# Redesigning a minibinder against a bacterial ChrR-like cupin

The target was a bacterial ChrR-like cupin domain-containing protein.

Target sequence: MLDEAVNCNSMEWQEAGEPYYRGTQIKILREDKDGRSVILKLPKGFRMEGHTHIHNEQHFILKGQYEMNGQVFSQGTYQLIHTDMTHGPFTSETGAEVLIIWQKS

Starting binder: RLFRSRREMRREVRRIIRLLNRVLGTDYDENDVEVIIFPVDDPDEDKIRYEYKNGLLIVITGGKKFIVSIWN

The predicted pose of the binder on its target:
Amino acid sequence: MLDEAVNCNSMEWQEAGEPYYRGTQIKILREDKDGRSVILKLPKGFRMEGHTHIHNEQHFILKGQYEMNGQVFSQGTYQLIHTDMTHGPFTSETGAEVLIIWQKS
Amino acid sequence: RLFRSRREMRREVRRIIRLLNRVLGTDYDENDVEVIIFPVDDPDEDKIRYEYKNGLLIVITGGKKFIVSIWN
């Protein structure tokens, strides 16, 4: 098996759709049984209600910032978000671009 | 708030995946899907309402909304 590589700059943004806030865009870097890796582009004024997901989720902020639980996370921040806990609400007044990686918990 | 424990969450999620499999005639498990769960105002918590549309299974039951997508 060979390593896989993709350059996200050669990809087109697509609408992320439900459950994401209107105008959120996505680039899907990888999606298979082992996990999913995407770039999410959060529009200015982005909001997402508190929610739970079944896989651990890793964030790395590529551009901009978002706020969660009264704390601002800006470019260069890595965050591991654990399954089975409610996370959010998330907001971003300025918008952001975030690498998000889901892995099996 | 949504779940009292990881065990409870996994139990409910397995029920939702069984519904997905019944709807599609498939044999998916937790590793094949993403499930995102929101609280909702559900006035009829004893019932299960669902819709499969645009590649998503949406289930409302027990005061929760489950959004299920299949990782391909």
């Amino acid at each position: 098996m060979l390593d896989e590589a993709v350059n996200c700059n050669s990809m087109e943004w697509q609408e992320a759709g439900e459950p994401y806030y209107r105008g959120t865009q996505i680039k899907i870097l990888r999606e298979d049984k082992d996990g999913r890796s995407v770039i999410l582009k959060l529009p200015k004024g982005f909001r997402m209600e508190g929610h739970t997901h079944i896989h651990n989720e890793q964030h790395f902020i590529l551009k901009g910032q978002y706020e969660m639980n009264g704390q601002v996370f800006s470019q260069g921040t890595y965050q591991l978000i654990h399954t089975d806990m409610t996370h959010g609400p998330f907001t971003s007044e300025t918008g952001a671009e975030v690498l998000i990686i889901w892995q099996k918990s | 708030r949504l779940f009292r424990s990881r065990r409870e969450m996994r139990r409910e999620v397995r029920r939702i995946i069984r519904l997905l499999n019944r709807v599609l005639g498939t044999d998916y498990d937790e590793n094949d899907v993403e499930v995102i769960i929101f609280p909702v105002d559900d006035p009829d918590e004893d019932k299960i309402r669902y819709e499969y549309k645009n590649g998503l299974l949406i289930v409302i039951t027990g005061g929760k909304k489950f959004i299920v997508s299949i990782w391909n």

All structures and binding outcomes here were computational predictions, and none was measured.

## Variant 1: V13M, I37V, I67V

With V13M, I37V and I67V, the binder was predicted to bind more weakly, so the starting design remained the incumbent. Each new residue kept its predecessor's target partner: Met13 lay against Ile54, Val37 paired its backbone with Thr52, and Val67 touched Pro19. Binder Arg6 lost its salt bridge to target Asp84, which may have mattered, but the changed positions explained little.

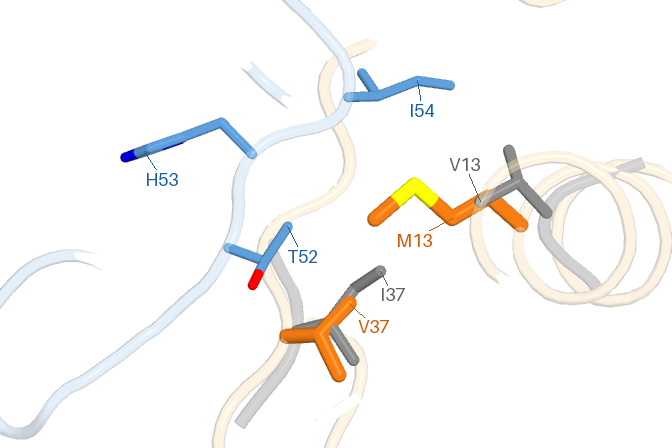
I37V and V13M beside target Thr52, His53 and Ile54, with old side chains gray, new ones orange and target residues blue. These views use one predicted model apiece and draw its polar contacts as dashes; a bond that most other predictions lack is treated as absent in the text.

## Variant 2: L2I, N31D, I67H

Predicted affinity rose with L2I, N31D and I67H, and all three were carried forward. Near the binder's N-terminus, Ile2 settled against target His51 and Thr52, which leucine had only grazed. In a binder loop, Asp31 added a salt bridge to target Lys104 and contact with Lys33, a sensible place for a carboxylate. His67 still touched target Pro19. No single change could be credited.

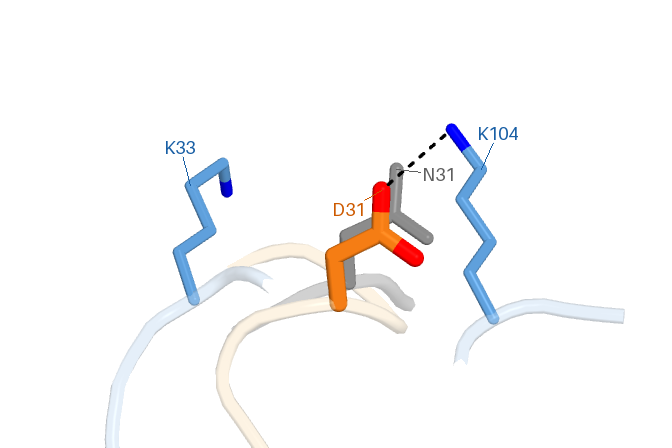
N31D with target Lys33 and Lys104.

## Variant 3: I2L, F38Q, N72K

The combination of I2L, F38Q and N72K was far less likely to bind, by the model. On the binder's first strand, Phe38 had covered target Pro19, Met48, Glu49 and His51, whereas glutamine reached only His51. Leu2 loosened the N-terminal contact, and position 72 remained marginal. Lost nonpolar packing seemed the likeliest cause.

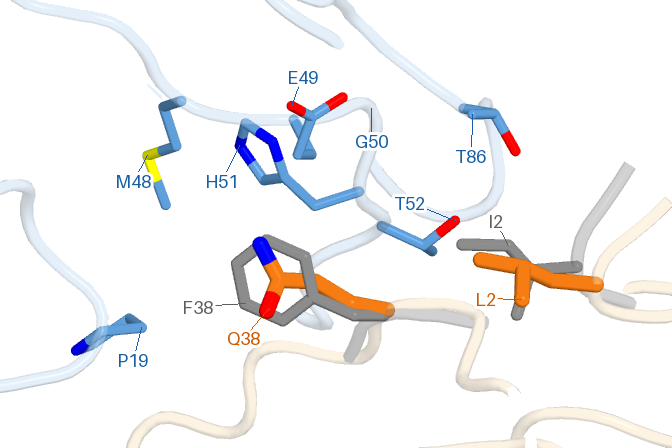
F38Q and I2L near target Pro19, Met48, Glu49, His51 and Thr52.

## Variant 4: R10E, E34D, I36R

Predicted binding was greatly reduced by R10E, E34D and I36R. Binder position 10 gave up hydrogen bonds to target Ile54 and Thr83. The binder's new Arg36 traded isoleucine's contacts with target Pro19 and His51 for hydrogen bonds to Tyr20 and His53, but approached the target's own Arg36. Repulsion and lost packing may have outweighed the gains, including binder Asp34's salt bridge to that target arginine.

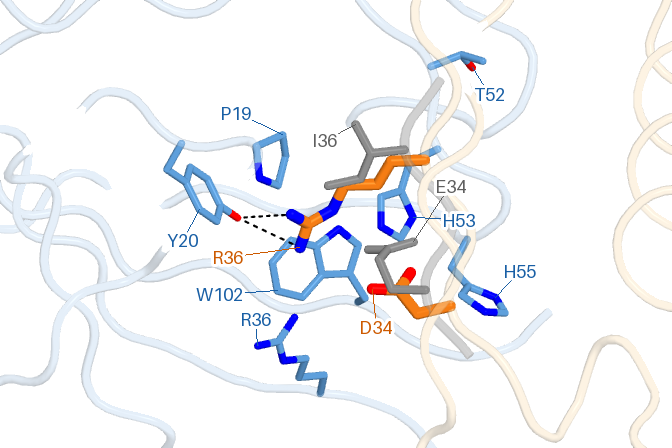
I36R and E34D among target Pro19, Tyr20, Arg36, His53 and Trp102.

## Variant 5: M9S, I37T, W71D

M9S, I37T and W71D made binding much less likely in the model. The binder could not be placed reliably, so there were no new contacts to read. Its Trp71 had spread across target Glu31, Gly35, Arg36, His55 and Trp102. A small acid would plausibly fill that site poorly, although the other changes also removed hydrophobic surface.

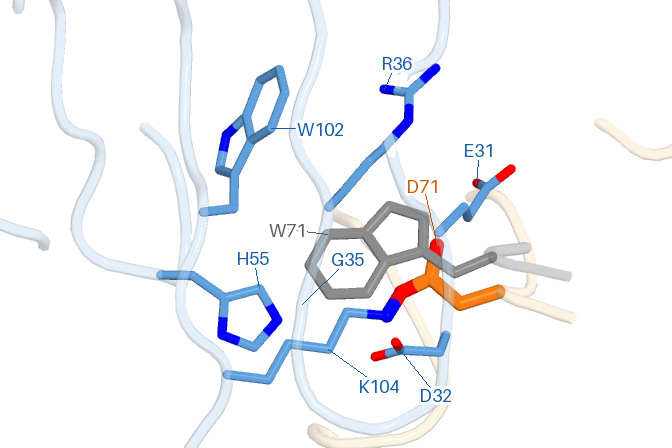
The W71D site with target Glu31, Arg36, His55 and Trp102.

## Variant 6: R6Y, D29W, H67L

Predicted affinity fell sharply with R6Y, D29W and H67L. The binder's new aromatics could not replace the salt bridges from Arg6 to target Asp84 and from Asp29 to target Lys33, while Leu67 stayed on target Pro19. Hydrogen bonds from binder Arg10 and Glu30 also disappeared, suggesting a wider disturbance.

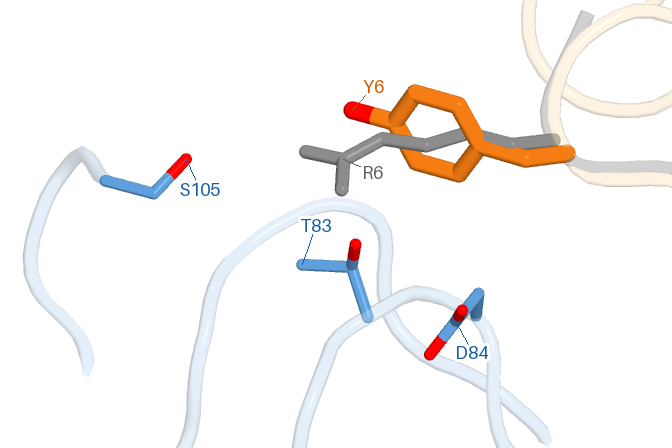
R6Y beside target Thr83 and Asp84.

## Variant 7: R10Q, D29S, D32E

Together, R10Q, D29S and D32E were predicted to weaken binding. On the binder's first helix, Gln10 kept none of arginine's hydrogen bonds to the target, and nearby Arg6 lost its bridge to target Asp84. Neither Ser29 nor Glu32 paired with target Lys33 as the aspartates had. These polar losses probably added up.

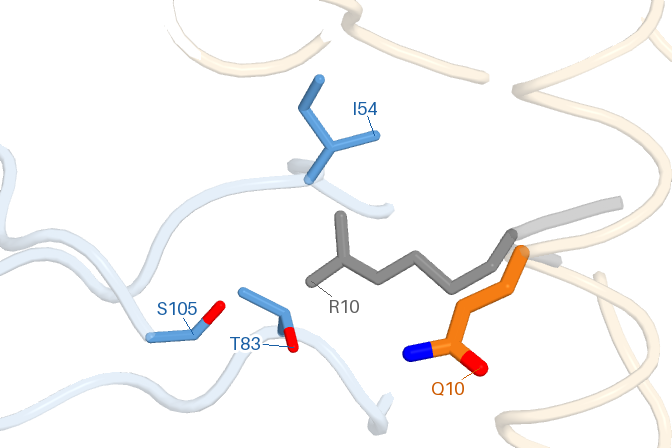
R10Q near target Ile54, Thr83 and Ser105.

## Variant 8: M9K

With M9K alone, the binder was predicted to bind more tightly and became the incumbent. Met9, on the first helix, had simply rested against target Asp84. Lysine instead hydrogen-bonded to target Thr52 and the backbone of His53 and Thr83. An ammonium group on a long, flexible chain suits such a cluster of oxygen acceptors, and it apparently more than repaid the loss of binder Arg10's hydrogen bonds.

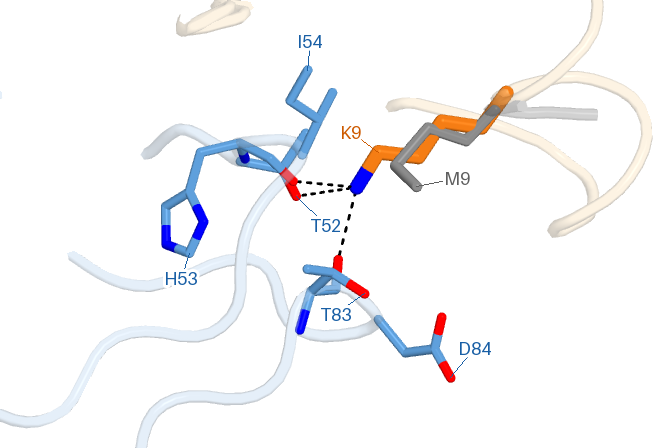
M9K among target Thr52, His53, Thr83 and Asp84.

## Variant 9: R6K

R6K left predicted binding essentially unchanged and was not kept. Lysine reproduced both the packing and the salt bridge with target Asp84, suggesting that either long, positive side chain could serve at this helix position.

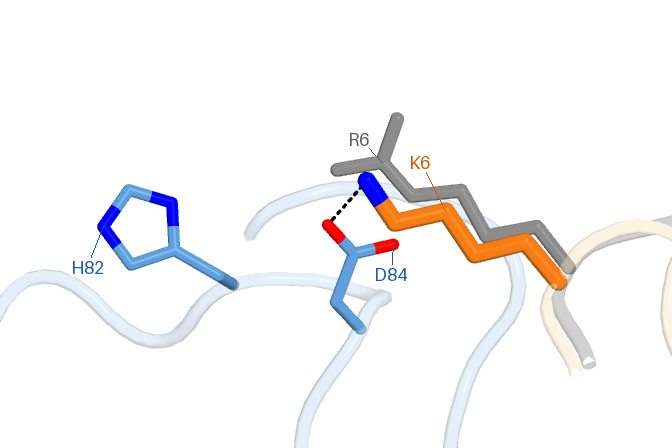
R6K beside target His82 and Asp84.

## Variant 10: I2P, E34D, I37R

The model rated the variant carrying I2P, E34D and I37R far less likely to bind. No trustworthy complex emerged. In the incumbent, Ile2 and Ile37 had both leaned on target Thr52, with Ile37 also pairing backbones with it. Proline and a bulky, charged arginine could have disrupted that arrangement, though shortening Glu34 may have contributed.

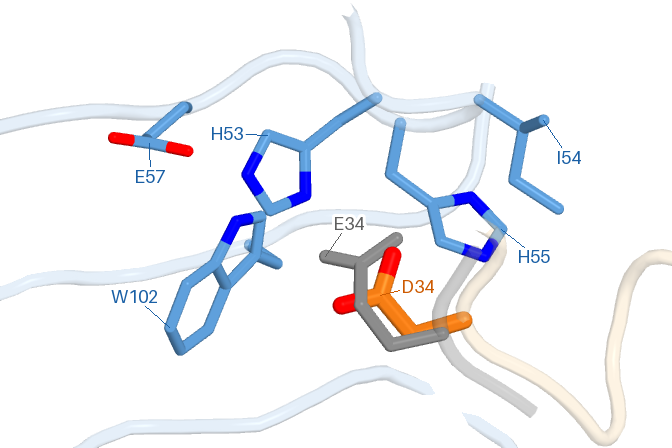
The E34D site with target His53, Glu57 and Trp102.

## Variant 11: V13Y, D29N, E34D

V13Y, D29N and E34D brought a large fall in predicted affinity. Binder Tyr13 hydrogen-bonded to the backbone of target His53, while binder Lys9 lost its bonds to that backbone and to Thr52, as though the ring had displaced it. Asp34 exchanged a hydrogen bond with target Trp102 for a salt bridge with Arg36, and the binder loop's bridges to target Lys33 vanished.

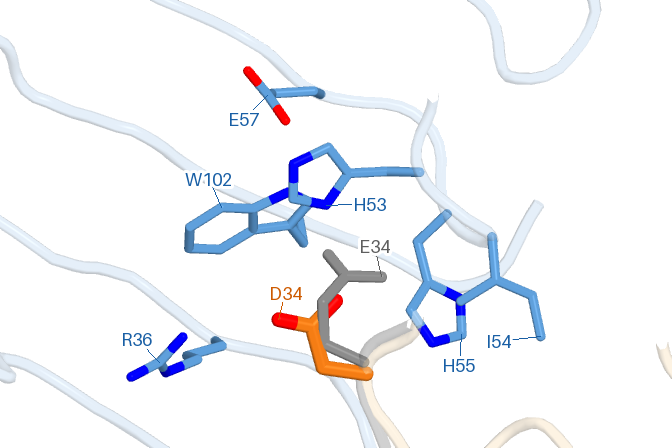
E34D near target Arg36, Glu57 and Trp102.

## Variant 12: D32Y, E34Q, V35Y

Binding became far less likely, by the model, with D32Y, E34Q and V35Y. The binder's placement was too uncertain to interpret. Its Val35 had met target Ile54 through both backbone pairing and side-chain packing, so tyrosine may have been too large there. The changes also removed the charge that had paired with target Lys33.

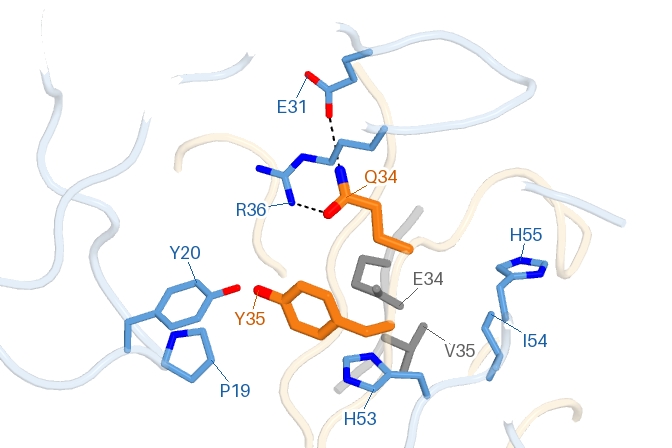
The E34Q and V35Y sites with target His53, Ile54 and His55.

## Variant 13: F38H

On its own, F38H was predicted to weaken binding. Like glutamine earlier, histidine held target His51 but let go of Pro19, Met48 and Glu49. Salt bridges from binder Asp29 and Asp31 also dropped out, but the simplest reading was that this patch needed phenylalanine's larger, nonpolar ring.

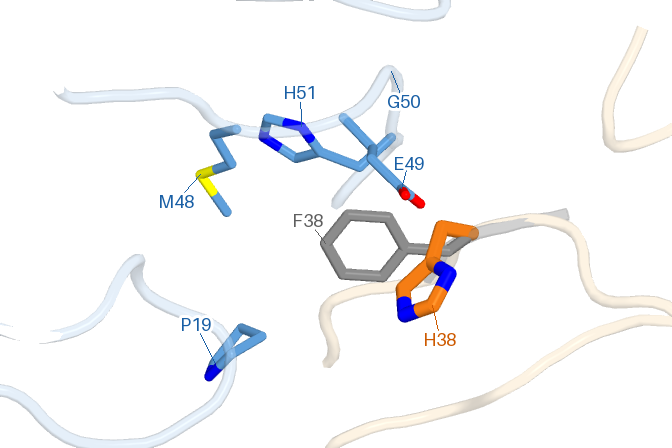
F38H with target Pro19, Met48, Glu49 and His51.

## Variant 14: D32T

Predicted affinity held about level with D32T, and the incumbent stayed. Thr32 only brushed target Lys33, and the binder loop lost its salt bridges to both that lysine and Lys104. Those bridges apparently contributed little, as is common where water competes for charged groups.

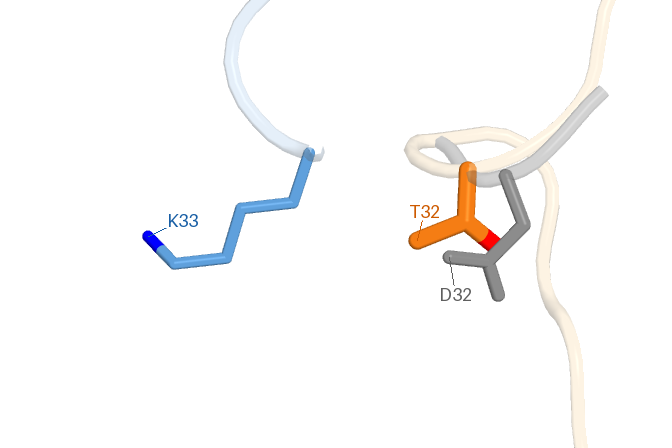
D32T beside target Lys33.

## Variant 15: I36V

I36V made little difference to predicted binding and was not adopted. Valine, also β-branched and comfortable in a strand, preserved the contacts with target Pro19 and His51. Binder Asp29's bridge to target Lys33 again disappeared without evident cost.

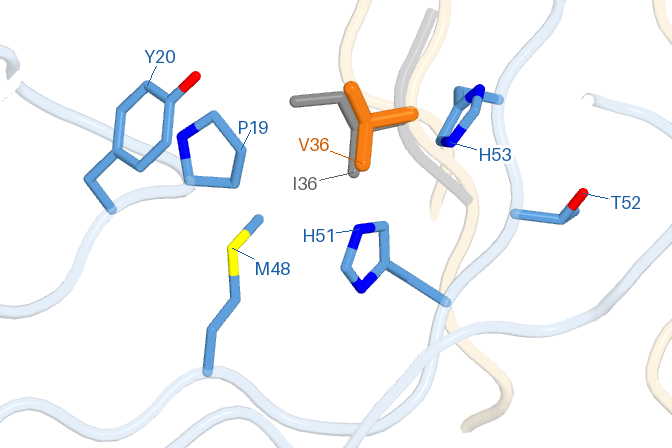
I36V near target Pro19, Tyr20 and His51.

## Variant 16: I2L, K9M, E34D

The reversions I2L and K9M, combined with E34D, were predicted to weaken binding greatly. Met9 could not make lysine's hydrogen bonds, and Leu2 merely skimmed target Thr52 and Thr86, effectively undoing earlier gains. Asp34 found a hydrogen bond to target His53, but binder Glu30 lost its backbone bond to target His55.

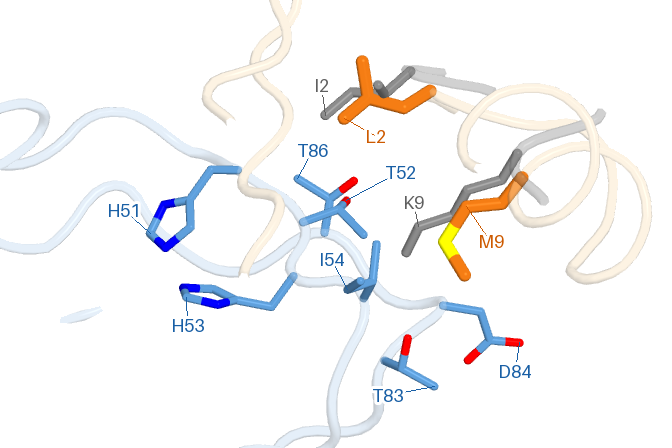
K9M and I2L around target Thr52, His53, Thr83 and Thr86.

## Variant 17: L56K

With L56K, predicted binding was about the same, so leucine stayed. On the binder's third strand, lysine replaced packing against target Glu18 with hydrogen bonds to the backbone of Ala16 and Glu18. The new bonds perhaps only offset the lost packing and the cost of desolvating a charge.

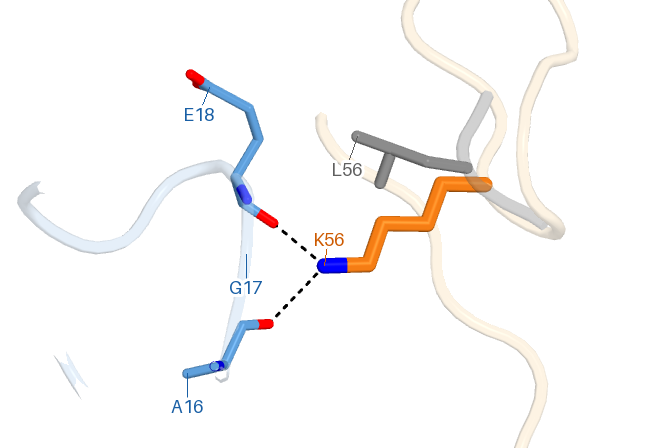
L56K beside target Ala16, Gly17 and Glu18.

## Variant 18: K9L, Y50H, W71F

The variant with K9L, Y50H and W71F was predicted to bind much more weakly. Leu9 lacked lysine's hydrogen bonds, and binder Ile2 and Phe3 slipped off target Thr52. Phe71 retained target Glu31, Arg36 and His55 but missed Trp102, while position 50 made no lasting contact either way. Given the result for M9K, losing the lysine was the leading suspect.

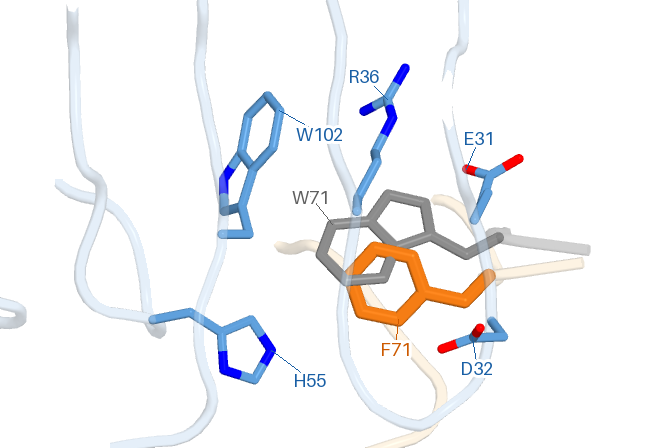
W71F with target Glu31, Arg36, His55 and Trp102.

## Variant 19: I16V, D41Y, W71F

Predicted binding improved with I16V, D41Y and W71F, and all three were kept. This time Phe71 held tryptophan's partners, including target Trp102, suggesting that phenylalanine alone had not caused the previous drop. Binder Ile36 gained contact with target Tyr20, and binder Glu34 lost its hydrogen bond to Trp102. Positions 16 and 41 never steadily touched the target, so the contacts did not clearly explain the gain.

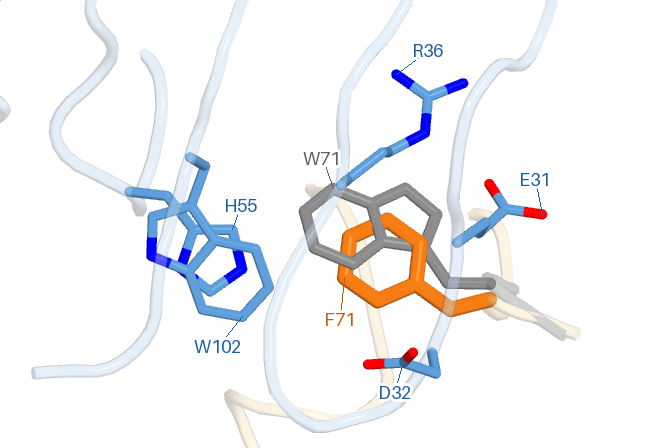
W71F among target Glu31, Asp32, Arg36, His55 and Trp102.

## The final design

Variant 19 was the best overall, predicted to bind far more tightly than the starting design, with a confidently modelled interface. It carried L2I, M9K, I16V, N31D, D41Y, I67H and W71F.

Final binder: RIFRSRREKRREVRRVIRLLNRVLGTDYDEDDVEVIIFPVYDPDEDKIRYEYKNGLLIVITGGKKFHVSIFN

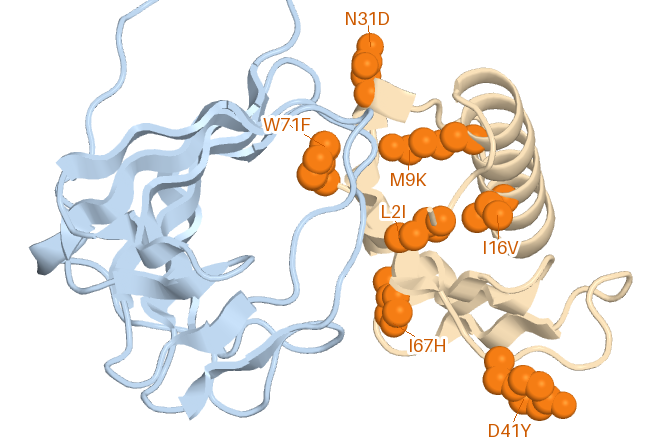
The final complex, with the target pale blue, the binder pale orange and side chains that differ from the start as orange spheres.

## What this target wanted from a binder

The predictions favored a binder strand, residues 33 to 38, hydrogen-bonded along target Thr52 to His55. It carried compact, branched hydrophobics at 35 to 37, with isoleucine or valine serving at 36, and phenylalanine at 38 over target Pro19 and Met48. The clearest isolated gain was lysine at 9, donating hydrogen bonds to target Thr52, His53 and Thr83. Arginine or lysine served at 6, opposite target Asp84. Combined changes also pointed to isoleucine at 2 and an aromatic at 71, against target His55 and Trp102.

The predictions disfavored polar replacements at 38 and nonpolar ones at 9. With less certainty, they argued against tyrosine at 13 or 35 and arginine at 36 or 37. Every variant replacing binder Glu34 fared badly, despite its closeness to target Glu57, though it was never changed alone. Salt bridges to target Lys33 and Lys104 appeared largely dispensable.